# Stepwise editing of a nanobody against a Thiocapsa phosphopantetheine-binding protein

Target, a phosphopantetheine-binding protein from an unclassified Thiocapsa (possibly a single domain): MFDDIEETLRDIISKSLKVDKDLIQKDSSLEDWGGDSLDFIETLFAIETQFDIGLPDVGGGRDLNFEKLANMVREQVAKRS

Starting nanobody (VHH): QVQLQESGGGLVQAGGSLRLSCAASGSSFYAIKWGWYRQAPGKQRELLASISWDGSTNYADSVKDRFTISRDNAKNTVYLQINSLKPEDTAVYYCNSERVSRGGYSEDYWGQGTQVTVSS

In silico complex, binder last:
Amino acid sequence: MFDDIEETLRDIISKSLKVDKDLIQKDSSLEDWGGDSLDFIETLFAIETQFDIGLPDVGGGRDLNFEKLANMVREQVAKRS
Amino acid sequence: QVQLQESGGGLVQAGGSLRLSCAASGSSFYAIKWGWYRQAPGKQRELLASISWDGSTNYADSVKDRFTISRDNAKNTVYLQINSLKPEDTAVYYCNSERVSRGGYSEDYWGQGTQVTVSS
């Protein structure tokens, strides 16, 4: 049931940050994708809207990569039901 | 709604150290800035340190050699390490967070404060 979460996340990030989906790899980080703090926060809200979830704080920088973000989303989707 | 809760204050001898914590709870808001402030009786509230969403920090000149702000994103928590404490550092310490809601609206949130008392 969660097989397409990662692809949906790549779509959202790509559209919101105007980054090629091919650059959104497991170990790439928010710094690699570009954007400023507002762009990043808007992306997080778009993710929350798409999946009907709430995410914890995520700071900017290199600590958050795509795999970690996807795991956070999976965890919140599982809790919402 | 966001709630901020400080902890880690207490009584300490001059020259000692404390680590203050401020944990955020709630959803639908994302921090763009955290700050630590203090207020001693009869004095104006004073900004000590801030950390922005990108990790950049700023310190008041009076504390920049002794205080260090940091954050733990996984715990929604910001810290203030306060070293080489002096009796003049006695105050209530507050954390503050500037947060953005949907639609780009920002608000400041404040904790209730934690007392730090430095004895000589």

The site comprised a helical face of the target, where hydrophobic L38, F40, I41, L44 and F45 lay among acidic D39, E42 and E48, and a loop running from L55 to G61. In the starting nanobody, Y30 (CDR1) and W53 (CDR2) each spanned helix and loop, while V100 and R102 (CDR3) met the helix. Binder A31, N76 and R99 converged on target D57.

All structures and binding outcomes here were model predictions, and experiments might show otherwise. Every edit was made in the binder, and numbering is sequential along each chain, not by an antibody scheme.

## 1. Mutant I32P

Grafting I32P onto the starting design loosened its predicted grip on the target. I32, in CDR1, had only grazed target I41, and the mutant could not be placed reliably. Proline restricts the backbone and lacks an amide hydrogen, so it may have distorted the loop carrying binder Y30 and A31.

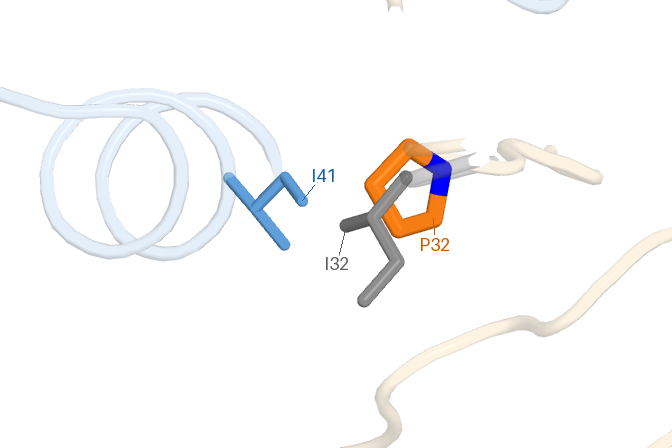
I32P overlaid on the earlier pose near target I41, with the old side chain gray, the new one orange and target residues blue. In every panel, a dashed line is a polar contact in that particular model; the description keeps to bonds found in a majority of the models.

## 2. Mutant R99K/V100I

With R99K and V100I in CDR3, the modelled interaction was undermined. R99 had formed a salt bridge with target D57, and V100 had rested against target I41. Although the edits preserved charge and hydrophobicity, no dependable binding mode emerged, and their effects could not be separated.

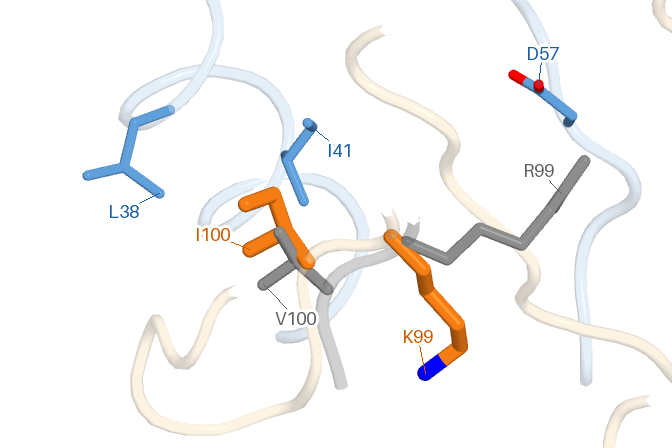
R99K and V100I with target L38, I41 and D57.

## 3. Mutant Y30V

The sequence containing Y30V was predicted to bind more loosely. Y30 had lain against target I41, L44, F45, E48 and D57 and hydrogen-bonded to E48. The mutant's position was uncertain, but valine probably lacked the reach to cover this patch and had no hydroxyl to offer.

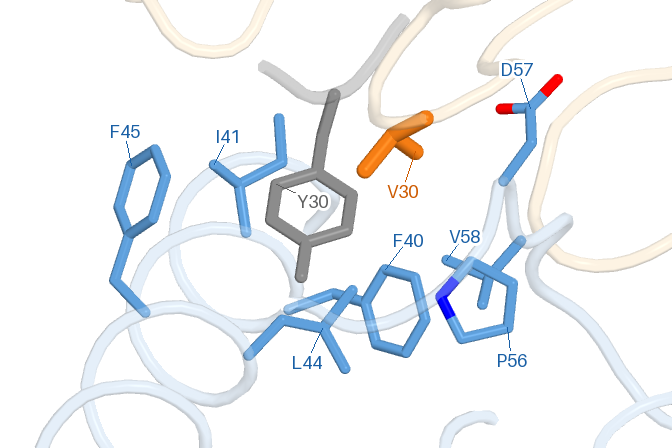
Y30V with target I41, L44, F45 and D57.

## 4. Mutant W53H

W53H gave a binder expected to be looser than the running best. W53 had contacted target S37 and G60, with a hydrogen bond between its backbone and that of G60. No reliable contacts could be assigned to histidine, whose smaller, more polar ring may have supplied too little hydrophobic surface.

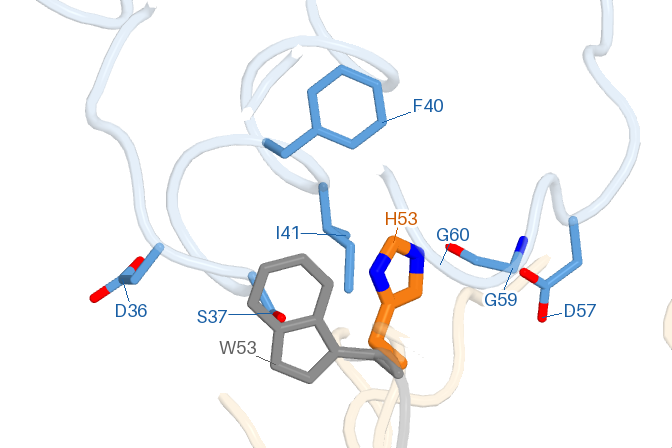
W53H with target S37, F40, I41 and G60.

## 5. Mutant R102K

Introducing R102K left the predicted grip about unchanged, and the edit was not kept. R102 had leaned on target F45, hydrogen-bonded to its backbone and to T49, and formed a salt bridge with E48. Lysine retained only the packing against F45, suggesting that arginine's polar bonds added little.

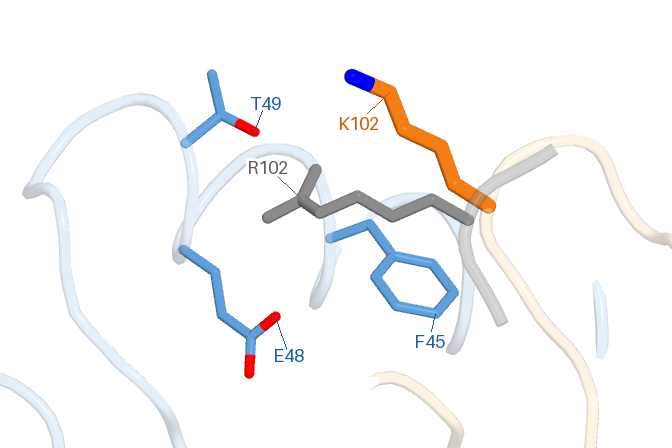
R102K with target F45, E48 and T49.

## 6. Mutant Y30I

Due to Y30I, the computed interaction was weakened. Tyrosine's contacts around target I41, L44 and F45 and its hydrogen bond to E48 gave way to an ill-defined complex. As with valine, hydrophobicity alone appeared insufficient.

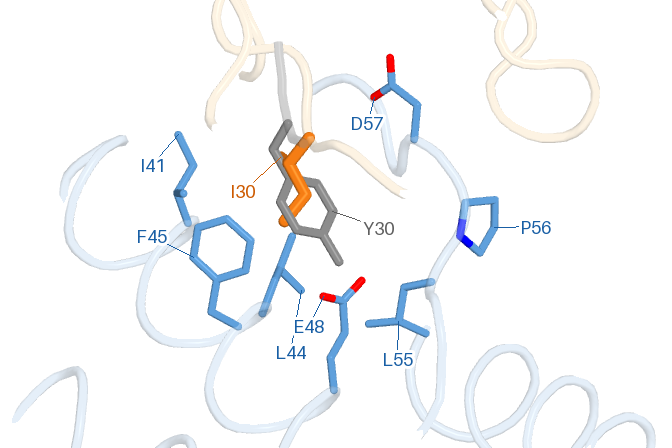
Y30I with target I41, L44, F45 and E48.

## 7. Mutant I32R

The sequence containing I32R bound more loosely in the prediction and had no settled orientation. The marginal contact of I32 with target I41 did not explain this. Together with the proline result, it suggested that isoleucine helped to shape CDR1.

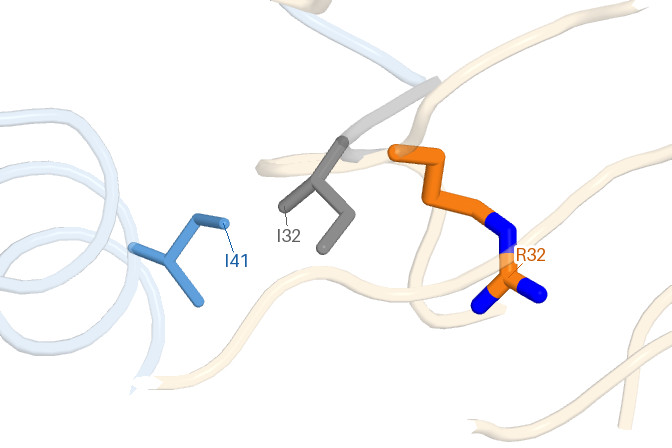
I32R overlaid on the earlier pose near target I41.

## 8. Mutant W53Q

The W53Q mutant was computed to be a weaker binder than the running best. Where tryptophan had bridged target S37 and G60, glutamine could not be located with confidence. A flexible, polar amide was probably a poor substitute for a broad aromatic face.

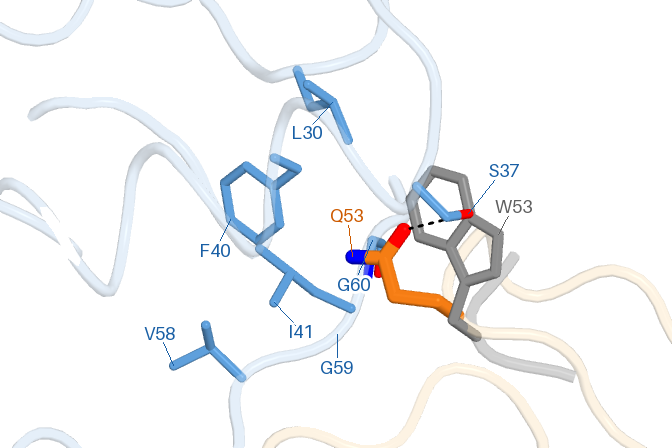
W53Q with target S37, F40, I41 and G60.

## 9. Mutant R102W

Grafting R102W onto the running best loosened its modelled hold. No trustworthy arrangement replaced arginine's contacts with target F45, E48 and T49. Since lysine had been tolerated, this position seemed to suit a flexible, positively charged chain better than a bulky ring.

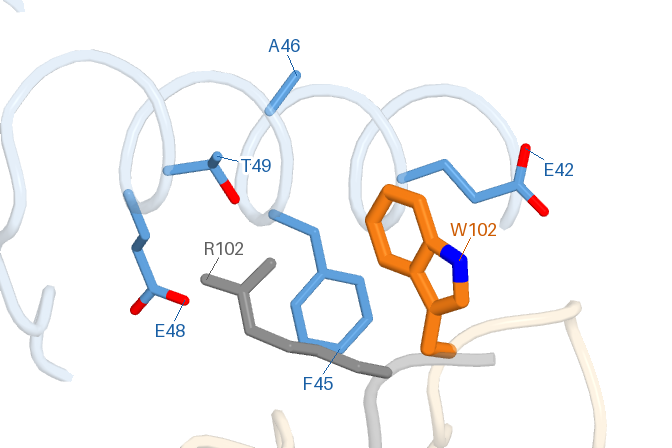
R102W with target F45, E48 and T49.

## 10. Mutant W53F

Due to W53F, the predicted interaction was reinforced, and this mutant became the running best. Phenylalanine kept the contacts with target S37 and G60, including the backbone hydrogen bond, and added F40, I41, V58 and G59. Smaller than tryptophan and less polar than histidine or glutamine, it apparently fitted better between the hydrophobic helix face and the loop.

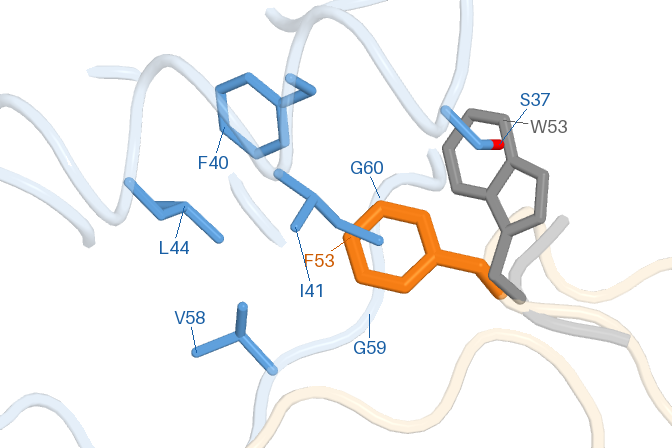
W53F with target S37, F40, I41, V58, G59 and G60.

## 11. Mutant G104K/E107Y

The sequence containing G104K and E107Y was predicted to bind more tightly, and both CDR3 edits were carried forward. G104 had made no consistent contact, whereas K104 lay along target L38 and E42, formed a salt bridge with D39 and hydrogen-bonded to E42 through its backbone. Binder G103 also gained a backbone hydrogen bond to target E42. At target D57, binder N73 added a contact and binder N76 recovered a hydrogen bond seen in the starting design.

Lysine's long aliphatic stem and charged tip plausibly suited this partly hydrophobic, partly acidic surface. Position 107 had no steady contact before or after, but removing its negative charge could also have helped near an acidic site, so neither edit could be credited alone.

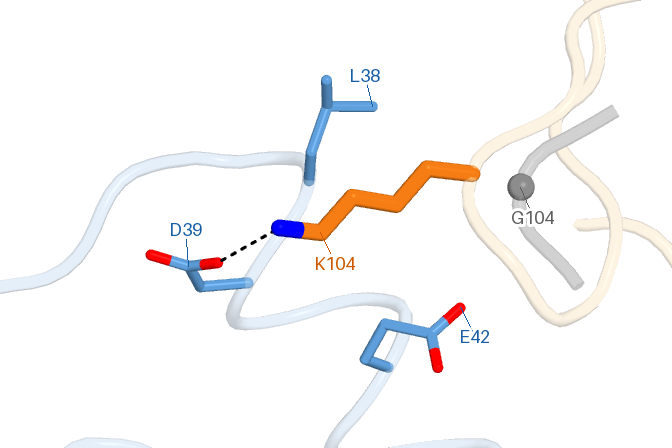
G104K with target L38, D39 and E42.

## 12. Mutant F53V/K104M

F53V with K104M gave a binder expected to be far looser than the running best, with no well-defined placement. Valine removed the ring that had reached target F40, I41 and V58, and methionine removed the charge paired with target D39. Either loss, or both, could have been responsible.

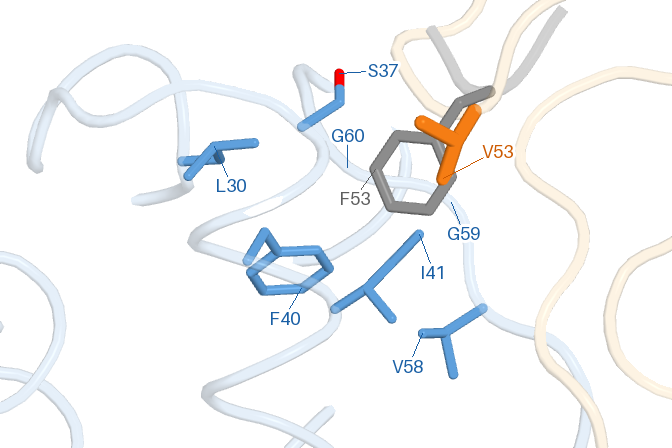
F53V with target S37, F40, I41 and V58.

## 13. Mutant D54S

Introducing D54S into CDR2 greatly loosened the predicted grip. D54 had merely brushed target G60 and G61, yet the mutant had no reliable bound structure. The contacts did not account for so large a loss.

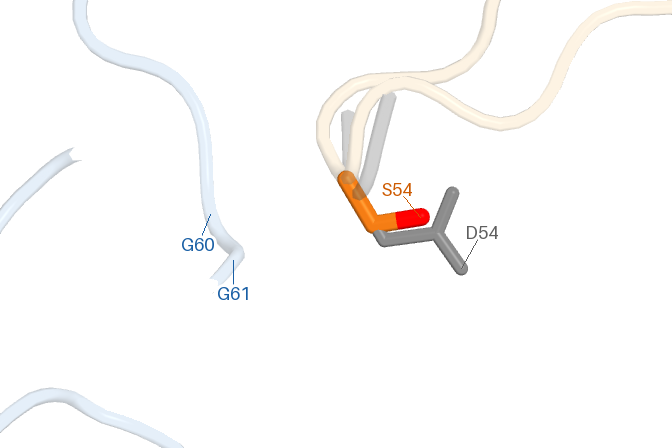
D54S overlaid on the earlier pose near target G60 and G61.

## 14. Mutant Y30Q/D54E

With Y30Q and D54E, the modelled interaction was severely undermined, and its geometry became uncertain. Glutamine removed the ring that had covered target I41, L44, F45, E48, L55 and V58, while glutamate lengthened a side chain at the edge of target G60 and G61. Both binder positions had already proved sensitive, so the loss could not be assigned to either.

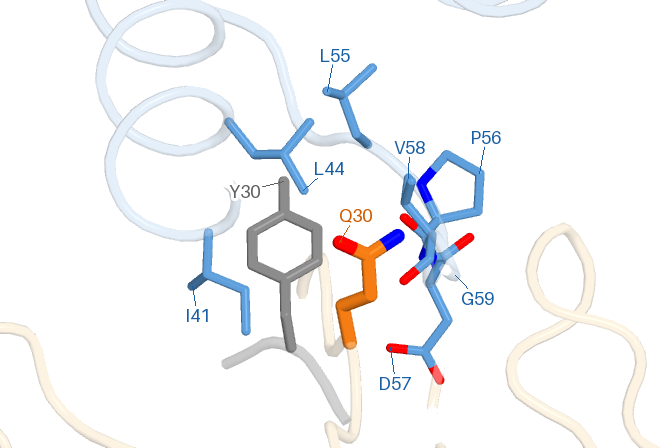
Y30Q overlaid on the earlier pose near target I41, L44, L55 and V58.

## 15. Mutant F29T

The sequence containing F29T was predicted to bind far more tightly and became the running best. In CDR1, F29 had skimmed target D57, and T29 made only glancing contact with F45 and D57. Binder I32 lost its contact with target L38. These changes did not explain the gain, although a smaller side chain may have let CDR1 settle more favorably.

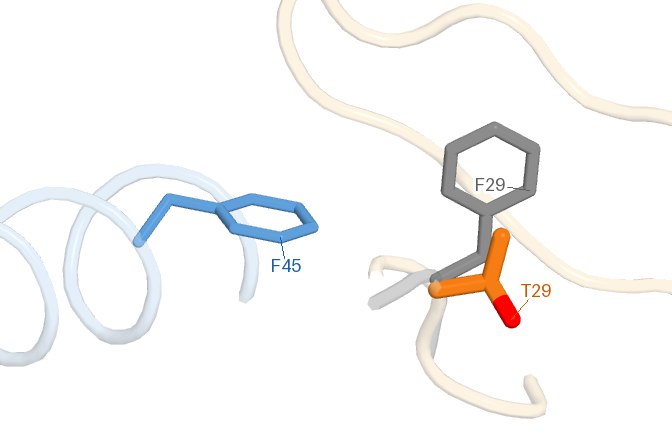
F29T with target F45.

## 16. Mutant F53Y

The F53Y mutant was computed to be much weaker than the running best. Tyrosine retained target S37, I41, G59 and G60, along with the backbone hydrogen bond, but lost F40 and V58. Binder N73 also lost contact with target V58. The added hydroxyl was probably hard to accommodate among these apolar side chains.

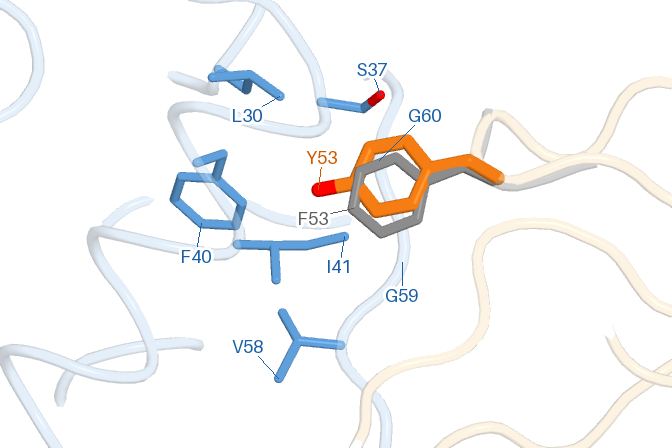
F53Y with target S37, F40, I41, V58 and G60.

## 17. Mutant Y30K

Grafting Y30K onto the running best loosened its predicted hold. Lysine kept target I41, F45 and L55, added P56 and a hydrogen bond to the L55 backbone, and replaced the hydrogen bond to E48 with a salt bridge. However, it no longer packed against L44 or E48. The new polar bonds apparently did not repay the loss of the ring.

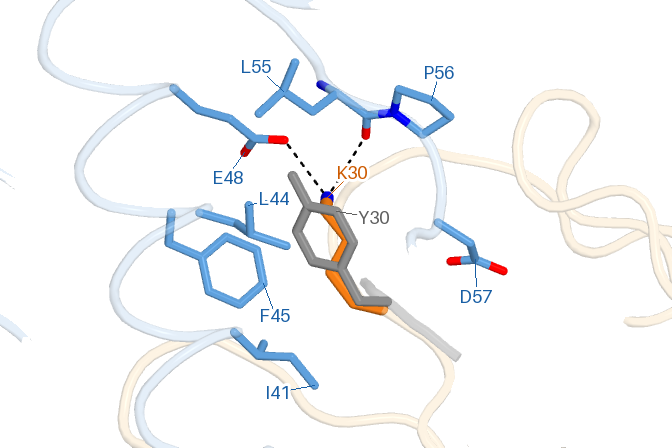
Y30K with target I41, L44, F45, E48, L55 and P56.

## 18. Mutant T29R

Due to T29R, the computed interaction was sharply weakened. Arginine, like threonine, only grazed target F45 and D57, so its own contacts offered no explanation. Binder I32 regained the contact with target L38 that it had made when position 29 was phenylalanine, hinting that large side chains there altered how CDR1 sat.

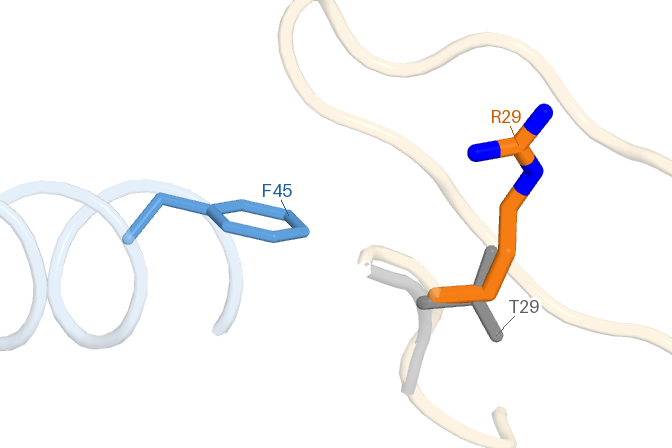
T29R with target F45.

## The final design and what the target favored

The overall best design was mutant 15, which carried F29T, W53F, G104K and E107Y. It was predicted to bind far better than the starting nanobody, and its interface was modelled with confidence.

Final sequence: QVQLQESGGGLVQAGGSLRLSCAASGSSTYAIKWGWYRQAPGKQRELLASISFDGSTNYADSVKDRFTISRDNAKNTVYLQINSLKPEDTAVYYCNSERVSRGKYSYDYWGQGTQVTVSS

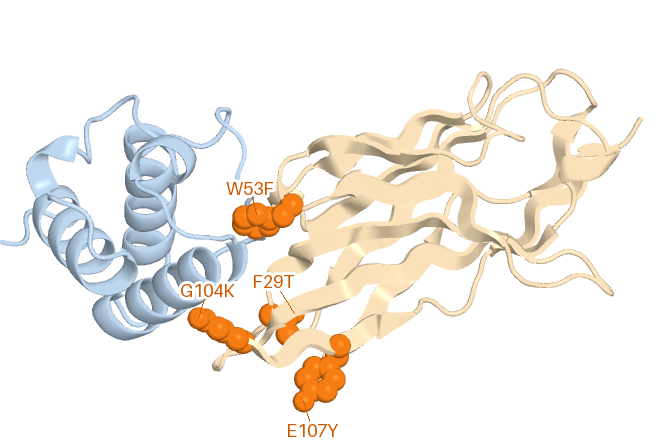
The whole final complex, with the target pale blue, the binder pale orange and side chains that differ from the start as orange spheres.

The predictions favored aromatic binder residues spanning the target's helix and loop: tyrosine at 30, covering target I41, L44 and F45 while hydrogen-bonding to E48, and phenylalanine at 53, reaching target F40, I41 and V58. Around them, the preferred design paired binder K104 with target D39 and set binder V100 against target L38 and I41. It held target D57 through binder R99, the A31 backbone and framework residues N73 and N76. At binder position 102, arginine and lysine served about equally against target F45.

The predictions also favored a small threonine at binder position 29 and retention of I32 and D54, despite their sparse contacts. They disfavored aliphatic or charged replacements at 30, bulky side chains at 29, tryptophan at 102, and either extra bulk or extra polarity at 53, even a single added hydroxyl.